# Substitutions in a minibinder against UPF0102 protein GX554_04460

The target is the bacterial UPF0102 protein GX554_04460.

Target sequence: MDKRSKGAAGEELAVRYLKKRRYKILCRNFRTKSGEIDIIASKNNATVFIEVKLRNSASFGYPYEAVDKTKATHLQKTALAYLIQNNLSESPCKFEIVSILKDGDEYKIDIIPLDL

Starting binder sequence: QREVEALDNLFRILKAASPDHGDRELEELLAEAKRIRDSRDFDFEAFRSVIREAFRLMRRLLR

The two are predicted to dock like this:
């Protein structure tokens, strides 16, 4: 089993969870020379840029402080490219994390605002 | 208030990308946007107008 199979499984969990929460998936694995965004979705007329984080232990806490300044800048530049390509300059936008915690045989999924 | 936050997100995105271009007009627009955002008598429509203009300029620079 390769690394893409494990990452794809986490992303599929995130997509299913987002759909249950009435997100509309617009794009997956959007990539530019500035970086990559795992999932781009819409909800309530806002464009939502989403990172998926799969973790095995709650002891690492929430990932809201796991995004350093360099990563934040890359996310913002990549998001800008998407907004320009799709003429979304006047649409509200936000960044979120889908946190997937594997706890034994179960998954706990949360959507966490990411303030950049 | 929700609209202000969303527009501020766009401002932050533009500001993060602007150094790559070294464009004086873009930097002046973003400085103007910051001044409006930080003003005591915040003018939402002025803020929106400047951000829209900065976005259009950035679009041209990325073409």
């Amino acid at each position: 089993m390769d690394k893409r199979s494990k990452g794809a499984a986490g992303e599929e969990l995130a997509v299913r969870y987002l759909k249950k929460r009435r997100y509309k998936i617009l794009c997956r694995n959007f990539r530019t020379k500035s970086g990559e965004i795992d999932i781009i979705a819409s909800k309530n007329n806002a464009t939502v840029f989403i990172e998926v984080k799969l973790r095995n232990s709650a002891s690492f806490g929430y990932p809201y402080e796991a995004v350093d300044k360099t990563k934040a800048t890359h996310l913002q530049k990549t998001a800008l490219a998407y907004l320009i390509q799709n003429n979304l300059s006047e649409s509200p936008c936000k960044f979120e994390i889908v946190s997937i915690l594997k706890d034994g045989d179960e998954y706990k999924i949360d959507i966490i605002p990411l303030d950049l | 208030q929700r609209e202000v936050e969303a527009l501020d997100n766009l401002f932050r995105i533009l500001k993060a990308a602007s150094p790559d271009h070294g464009d004086r007009e873009l930097e002046e627009l973003l400085a103007e946007a910051k001044r409006i955002r930080d003003s005591r008598d915040f003018d939402f429509e002025a803020f929106r107008s400047v951000i829209r203009e900065a976005f259009r300029l950035m679009r041209r620079l990325l073409r």

Every structure and every effect on binding described here comes from computation, not experiment.

## F to Q at position 55

This substitution produces a large loss in predicted binding. F55, in the binder's third helix, lies against the target's L80, L83, I84 and S89, and with glutamine there the complex cannot be modelled reliably. A polar amide probably suits this mostly hydrophobic patch poorly. The starting design remains the parent sequence, the best so far.

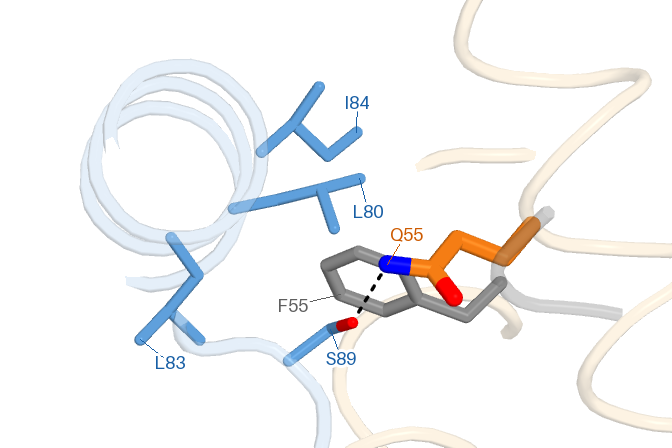
F to Q at position 55 beside target L80, L83, I84 and S89, with the old side chain gray, the new one orange and target residues blue. The close-ups each come from a single predicted structure, whose polar contacts are dashed; only those that persist from model to model count as bonds in the text.

## M to I at position 58

The modelled interaction loses strength against the parent sequence. M58, also in helix 3, rests on the target's L80, which isoleucine only grazes. Both are hydrophobic, but the shorter, branched isoleucine seems to lack the reach. Methionine stays.

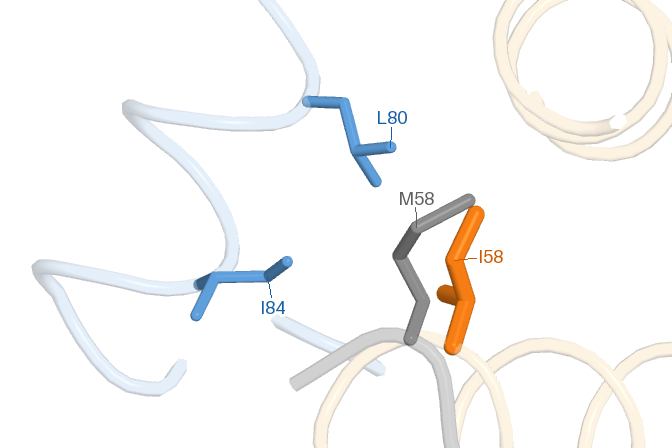
M to I at position 58, with target L80 and I84.

## L to F at position 7, L to Q at position 10, R to K at position 59

This variant is predicted to bind more strongly and becomes the parent sequence. In helix 1, L7 has no consistent contact, whereas F7 lies against the target's E90. L10 merely brushes target L83 and S89, whereas Q10 hydrogen-bonds to the backbone of S89 and S91 and touches C93. In helix 3, K59 trades arginine's hydrogen bond to target N87 for contact with I84.

An amide is a natural partner for exposed loop backbone, but the substitutions arrive together, so none can be credited alone.

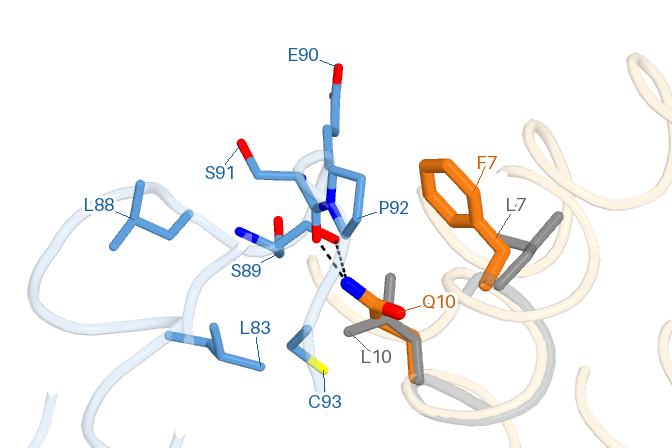
L to Q at position 10 and L to F at position 7, with target L83 and L88 through C93.

## A to Q at position 17

Relative to the parent sequence, this substitution greatly weakens the predicted association. A17, in helix 1, sits just within reach of the target's K77 and L80. The variant yields no dependable model of the complex, perhaps because glutamine needs more room than this spot offers. Alanine stays.

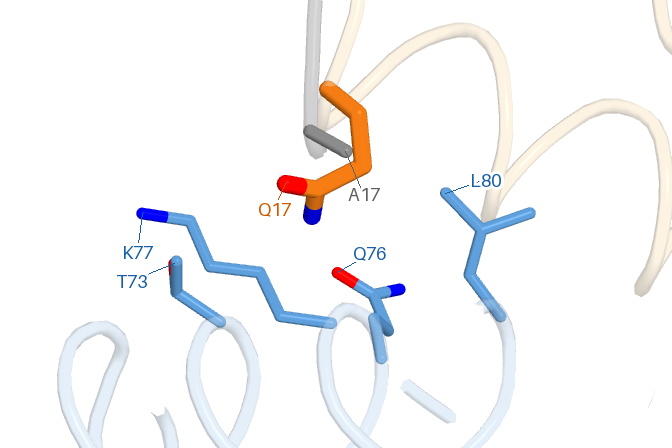
A to Q at position 17, with target T73, Q76, K77 and L80.

## K to T at position 59

This substitution produces a loss in computed binding. Both residues touch the target's I84, so the contacts do not explain it. Threonine lacks lysine's length and charge and is less comfortable in a helix, any of which could matter. Lysine stays.

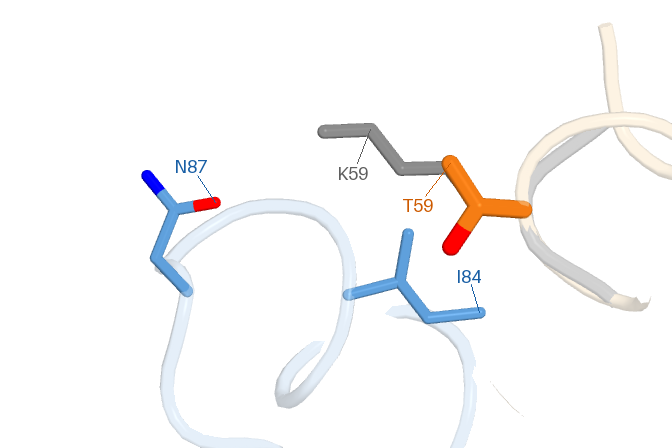
K to T at position 59, with target I84 and N87.

## I to L at position 13

The modelled interaction gains strength, and L13 is carried forward. Both isomers reach from helix 1 to the target's Q76, L80 and F95. Leucine branches farther from the backbone, which may fit this largely nonpolar site better.

The neighbors also shift. Binder A6, Q10 and L14 now lie against target S91, S89 and L80, respectively. Meanwhile Q10 loses its hydrogen bond to S91, R52 its close packing with E90, and F55 its contact with L83.

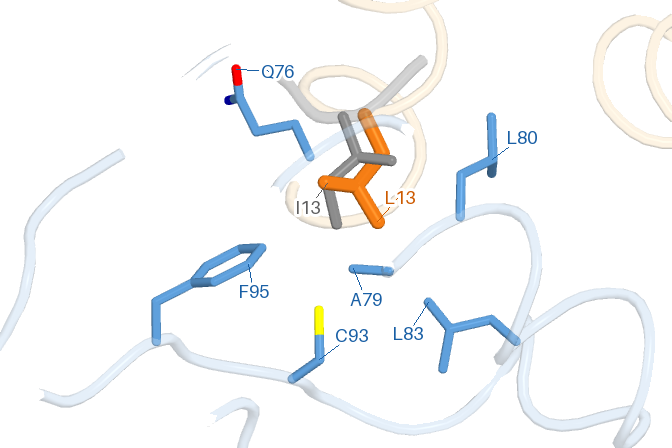
I to L at position 13, with target Q76, A79, L80, L83, C93 and F95.

## N to V at position 9

This variant is predicted to bind about as well as the parent sequence. N9, in helix 1, touches the target's C93 and hydrogen-bonds to its backbone; valine keeps only the touch. Gains elsewhere may compensate, including binder Q10's renewed hydrogen bond to target S91, though other contacts lapse. Asparagine stays.

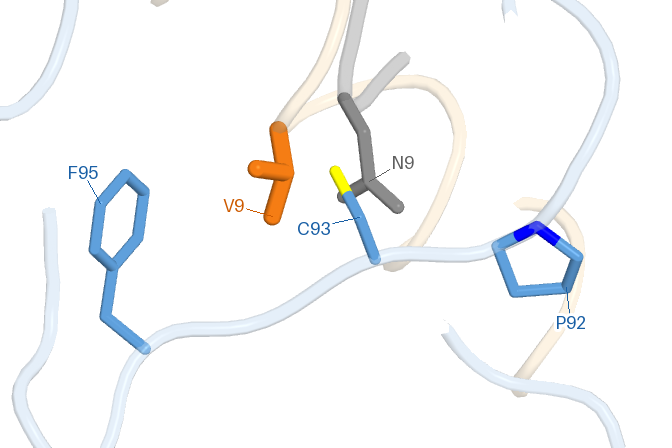
N to V at position 9, with target P92, C93 and F95.

## A to D at position 6

Relative to the parent sequence, this substitution weakens the predicted association. A6, in helix 1, nestles against the target's S91 and P92, while aspartate retains only P92. A carboxylate is costly to shield from water, and proline has no hydrogen bond to donate to it, which may explain the loss. Alanine stays.

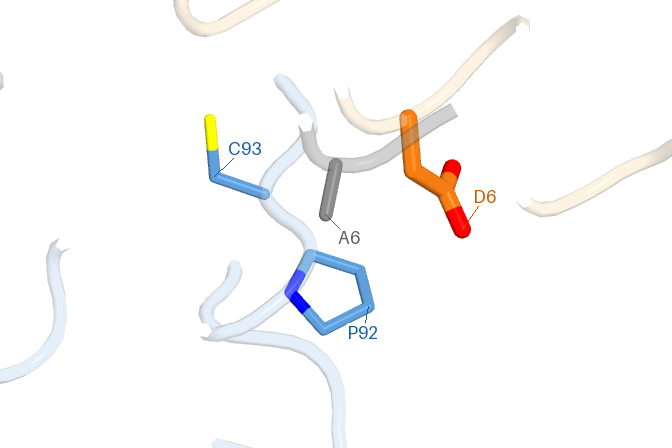
A to D at position 6, with target P92 and C93 and the old binder laid onto the new pose.

## K to Y at position 59

This substitution produces a large loss in predicted binding. Tyrosine still contacts the target's I84, so again the contacts offer no explanation. Taken with threonine, the result suggests that lysine's flexibility or positive charge matters here. K59 stays.

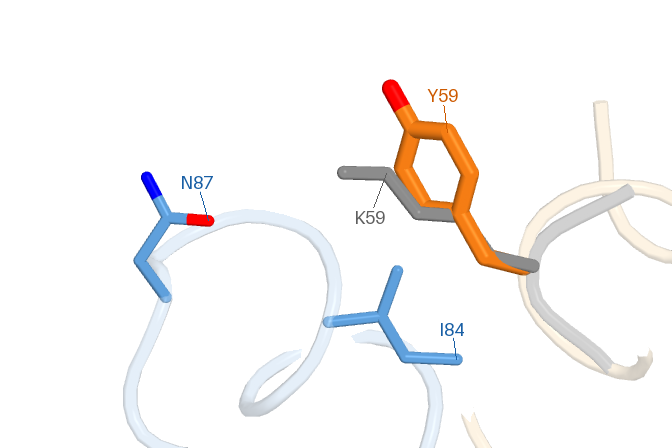
K to Y at position 59, with target I84 and N87.

## F to Y at position 7, R to Q at position 12, L to V at position 13

The modelled interaction loses much of its strength. Y7 only skims the target's E90, where F7 sits snugly. R12 forms a salt bridge with target D115, which neutral Q12 gives up for a faint contact with Q76. V13 keeps leucine's partners with a smaller side chain. Binder R2 also comes near target K94, a like charge.

The lost salt bridge is a plausible cause, but it is not isolated. None of these substitutions is kept.

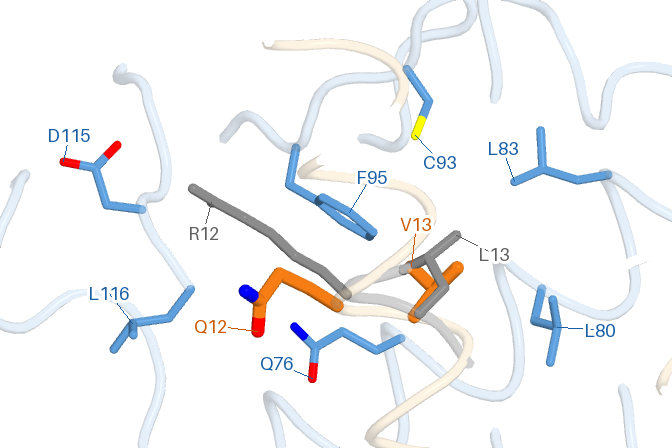
L to V at position 13 and R to Q at position 12, with target Q76, L80, L83, C93, F95, D115 and L116.

## F to W at position 7

This variant is predicted to bind more weakly. Tryptophan still lies against the target's E90, but binder A6 loses contact with target S91, and Q10 packs less closely with S89 while regaining its S91 hydrogen bond. The larger ring may change how helix 1 sits on this loop. Phenylalanine stays.

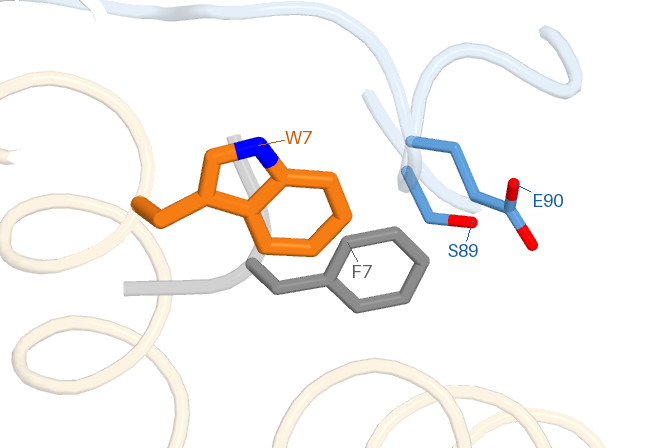
F to W at position 7, with target S89 and E90.

## R to E at position 2, L to I at position 13, E to Q at position 45

Relative to the parent sequence, these substitutions greatly weaken the predicted association. R2, in helix 1, touches the target's P92, while glutamate finds no lasting partner. Position 45, in helix 3, has no consistent target contact either way. I13 keeps leucine's partners but undoes an earlier gain, so it probably contributes, although the shares cannot be separated. Binder F7 also loses contact with target E90. The parent sequence stands.

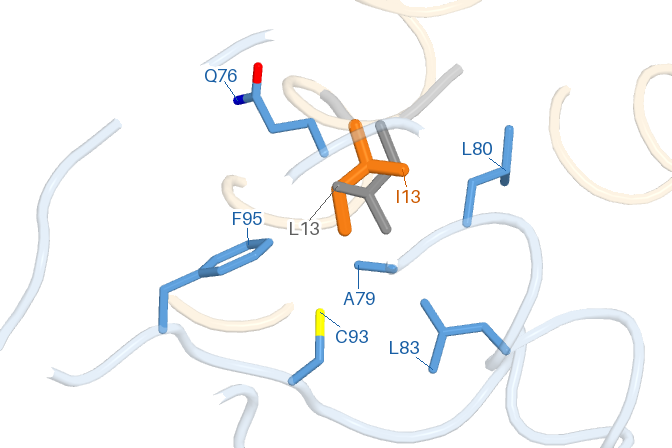
L to I at position 13, with target Q76, A79, L80, L83, C93 and F95.

## L to P at position 62

This substitution produces a large loss in computed binding. L62, at the end of helix 3, only brushes the target's I84, and proline loses even that. So light a contact hardly explains the size of the effect; proline lacks a backbone NH and may distort the helix end. Leucine stays.

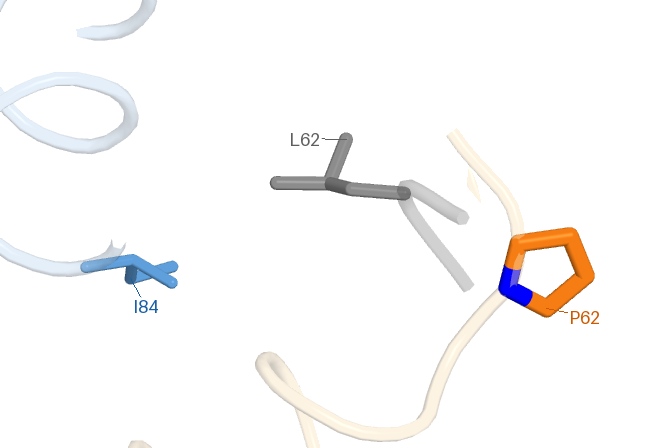
L to P at position 62, with target I84.

## A to V at position 6, F to K at position 7, L to V at position 13

The predicted interaction is far weaker, and no reliable bound arrangement emerges. In the parent sequence, these residues meet the target's S91 and P92, its E90, and its Q76, L80 and F95, respectively. The variant adds bulk at 6, removes the ring at 7 and shortens 13. Any of these could unsettle helix 1, and none is kept.

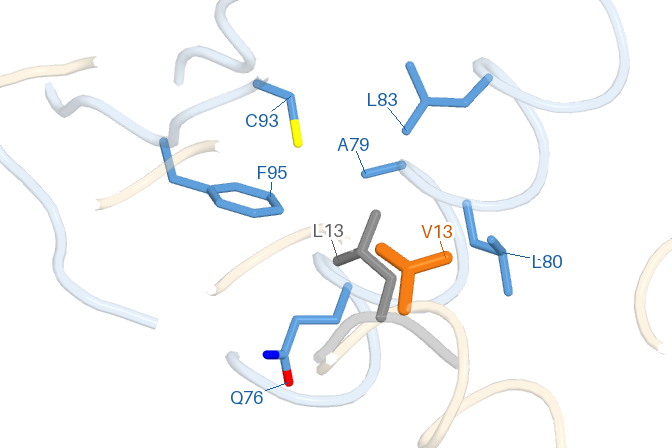
L to V at position 13, with target Q76, A79, L80, L83, C93 and F95 and the variant laid onto the earlier design's pose.

## L to Y at position 62

This variant is predicted to be a weaker binder, even though tyrosine settles against the target's A81 and I84, where leucine only grazes I84. At the opposite end of the interface, binder A6 and N9 lose packing with target S91 and C93. The new contacts may come at the expense of the overall fit. Leucine stays.

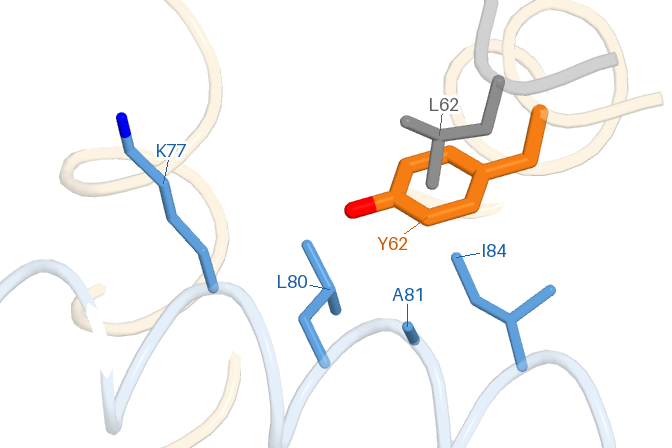
L to Y at position 62, with target K77, L80, A81 and I84.

## F to M at position 55

Relative to the parent sequence, this substitution strengthens the predicted association and is kept. Methionine retains the target's L80 and I84 but gives up S89, and binder L14 loses contact with L80. Contacts alone therefore do not explain the gain. Methionine is nonpolar, unlike glutamine, and more flexible than phenylalanine, so it may conform better to this patch.

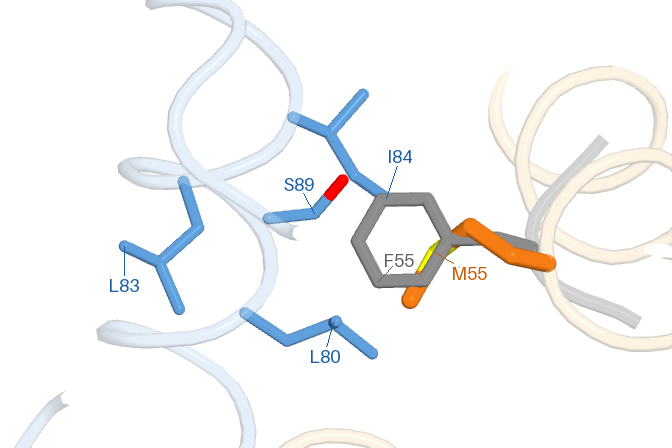
F to M at position 55, with target L80, L83, I84 and S89.

## The resulting design

The best design overall carries F7, Q10, L13, M55 and K59. It is predicted to bind far better than the starting design, with a confidently modelled interface.

Final binder sequence: QREVEAFDNQFRLLKAASPDHGDRELEELLAEAKRIRDSRDFDFEAFRSVIREAMRLMKRLLR

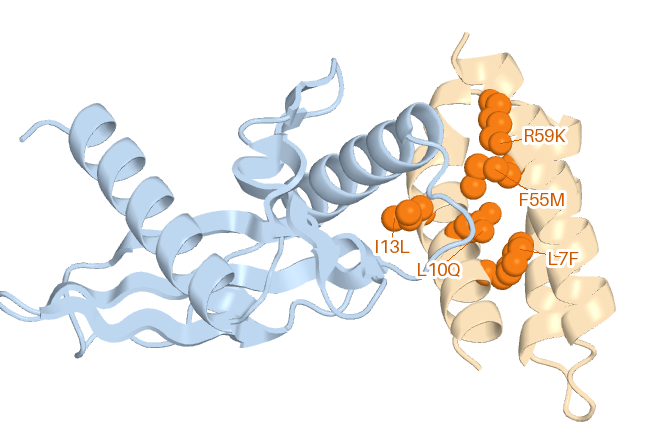
The final complex, with the target pale blue, the binder pale orange and side chains that differ from the start as orange spheres.

## What this target wants from a binder

The predictions favor well-fitted nonpolar side chains on the target's surface around L80, I84 and F95: leucine at binder position 13 and methionine at 55 and 58. Beside I84, lysine at 59 is preferred to threonine or tyrosine.

Along the target's S89 to C93 stretch, they favor alanine at 6 and phenylalanine at 7. Binder Q10 and N9 hydrogen-bond to the backbone there, although valine does about as well at 9. Binder R12, D20 and R52 form modelled salt bridges with target D115, K77 and E90, respectively, but none is tested alone.

The predictions argue against glutamine at 17 or 55, aspartate at 6, isoleucine at 13 or 58, tryptophan at 7, and proline or tyrosine at 62. They appear to reward fit more than additional contact.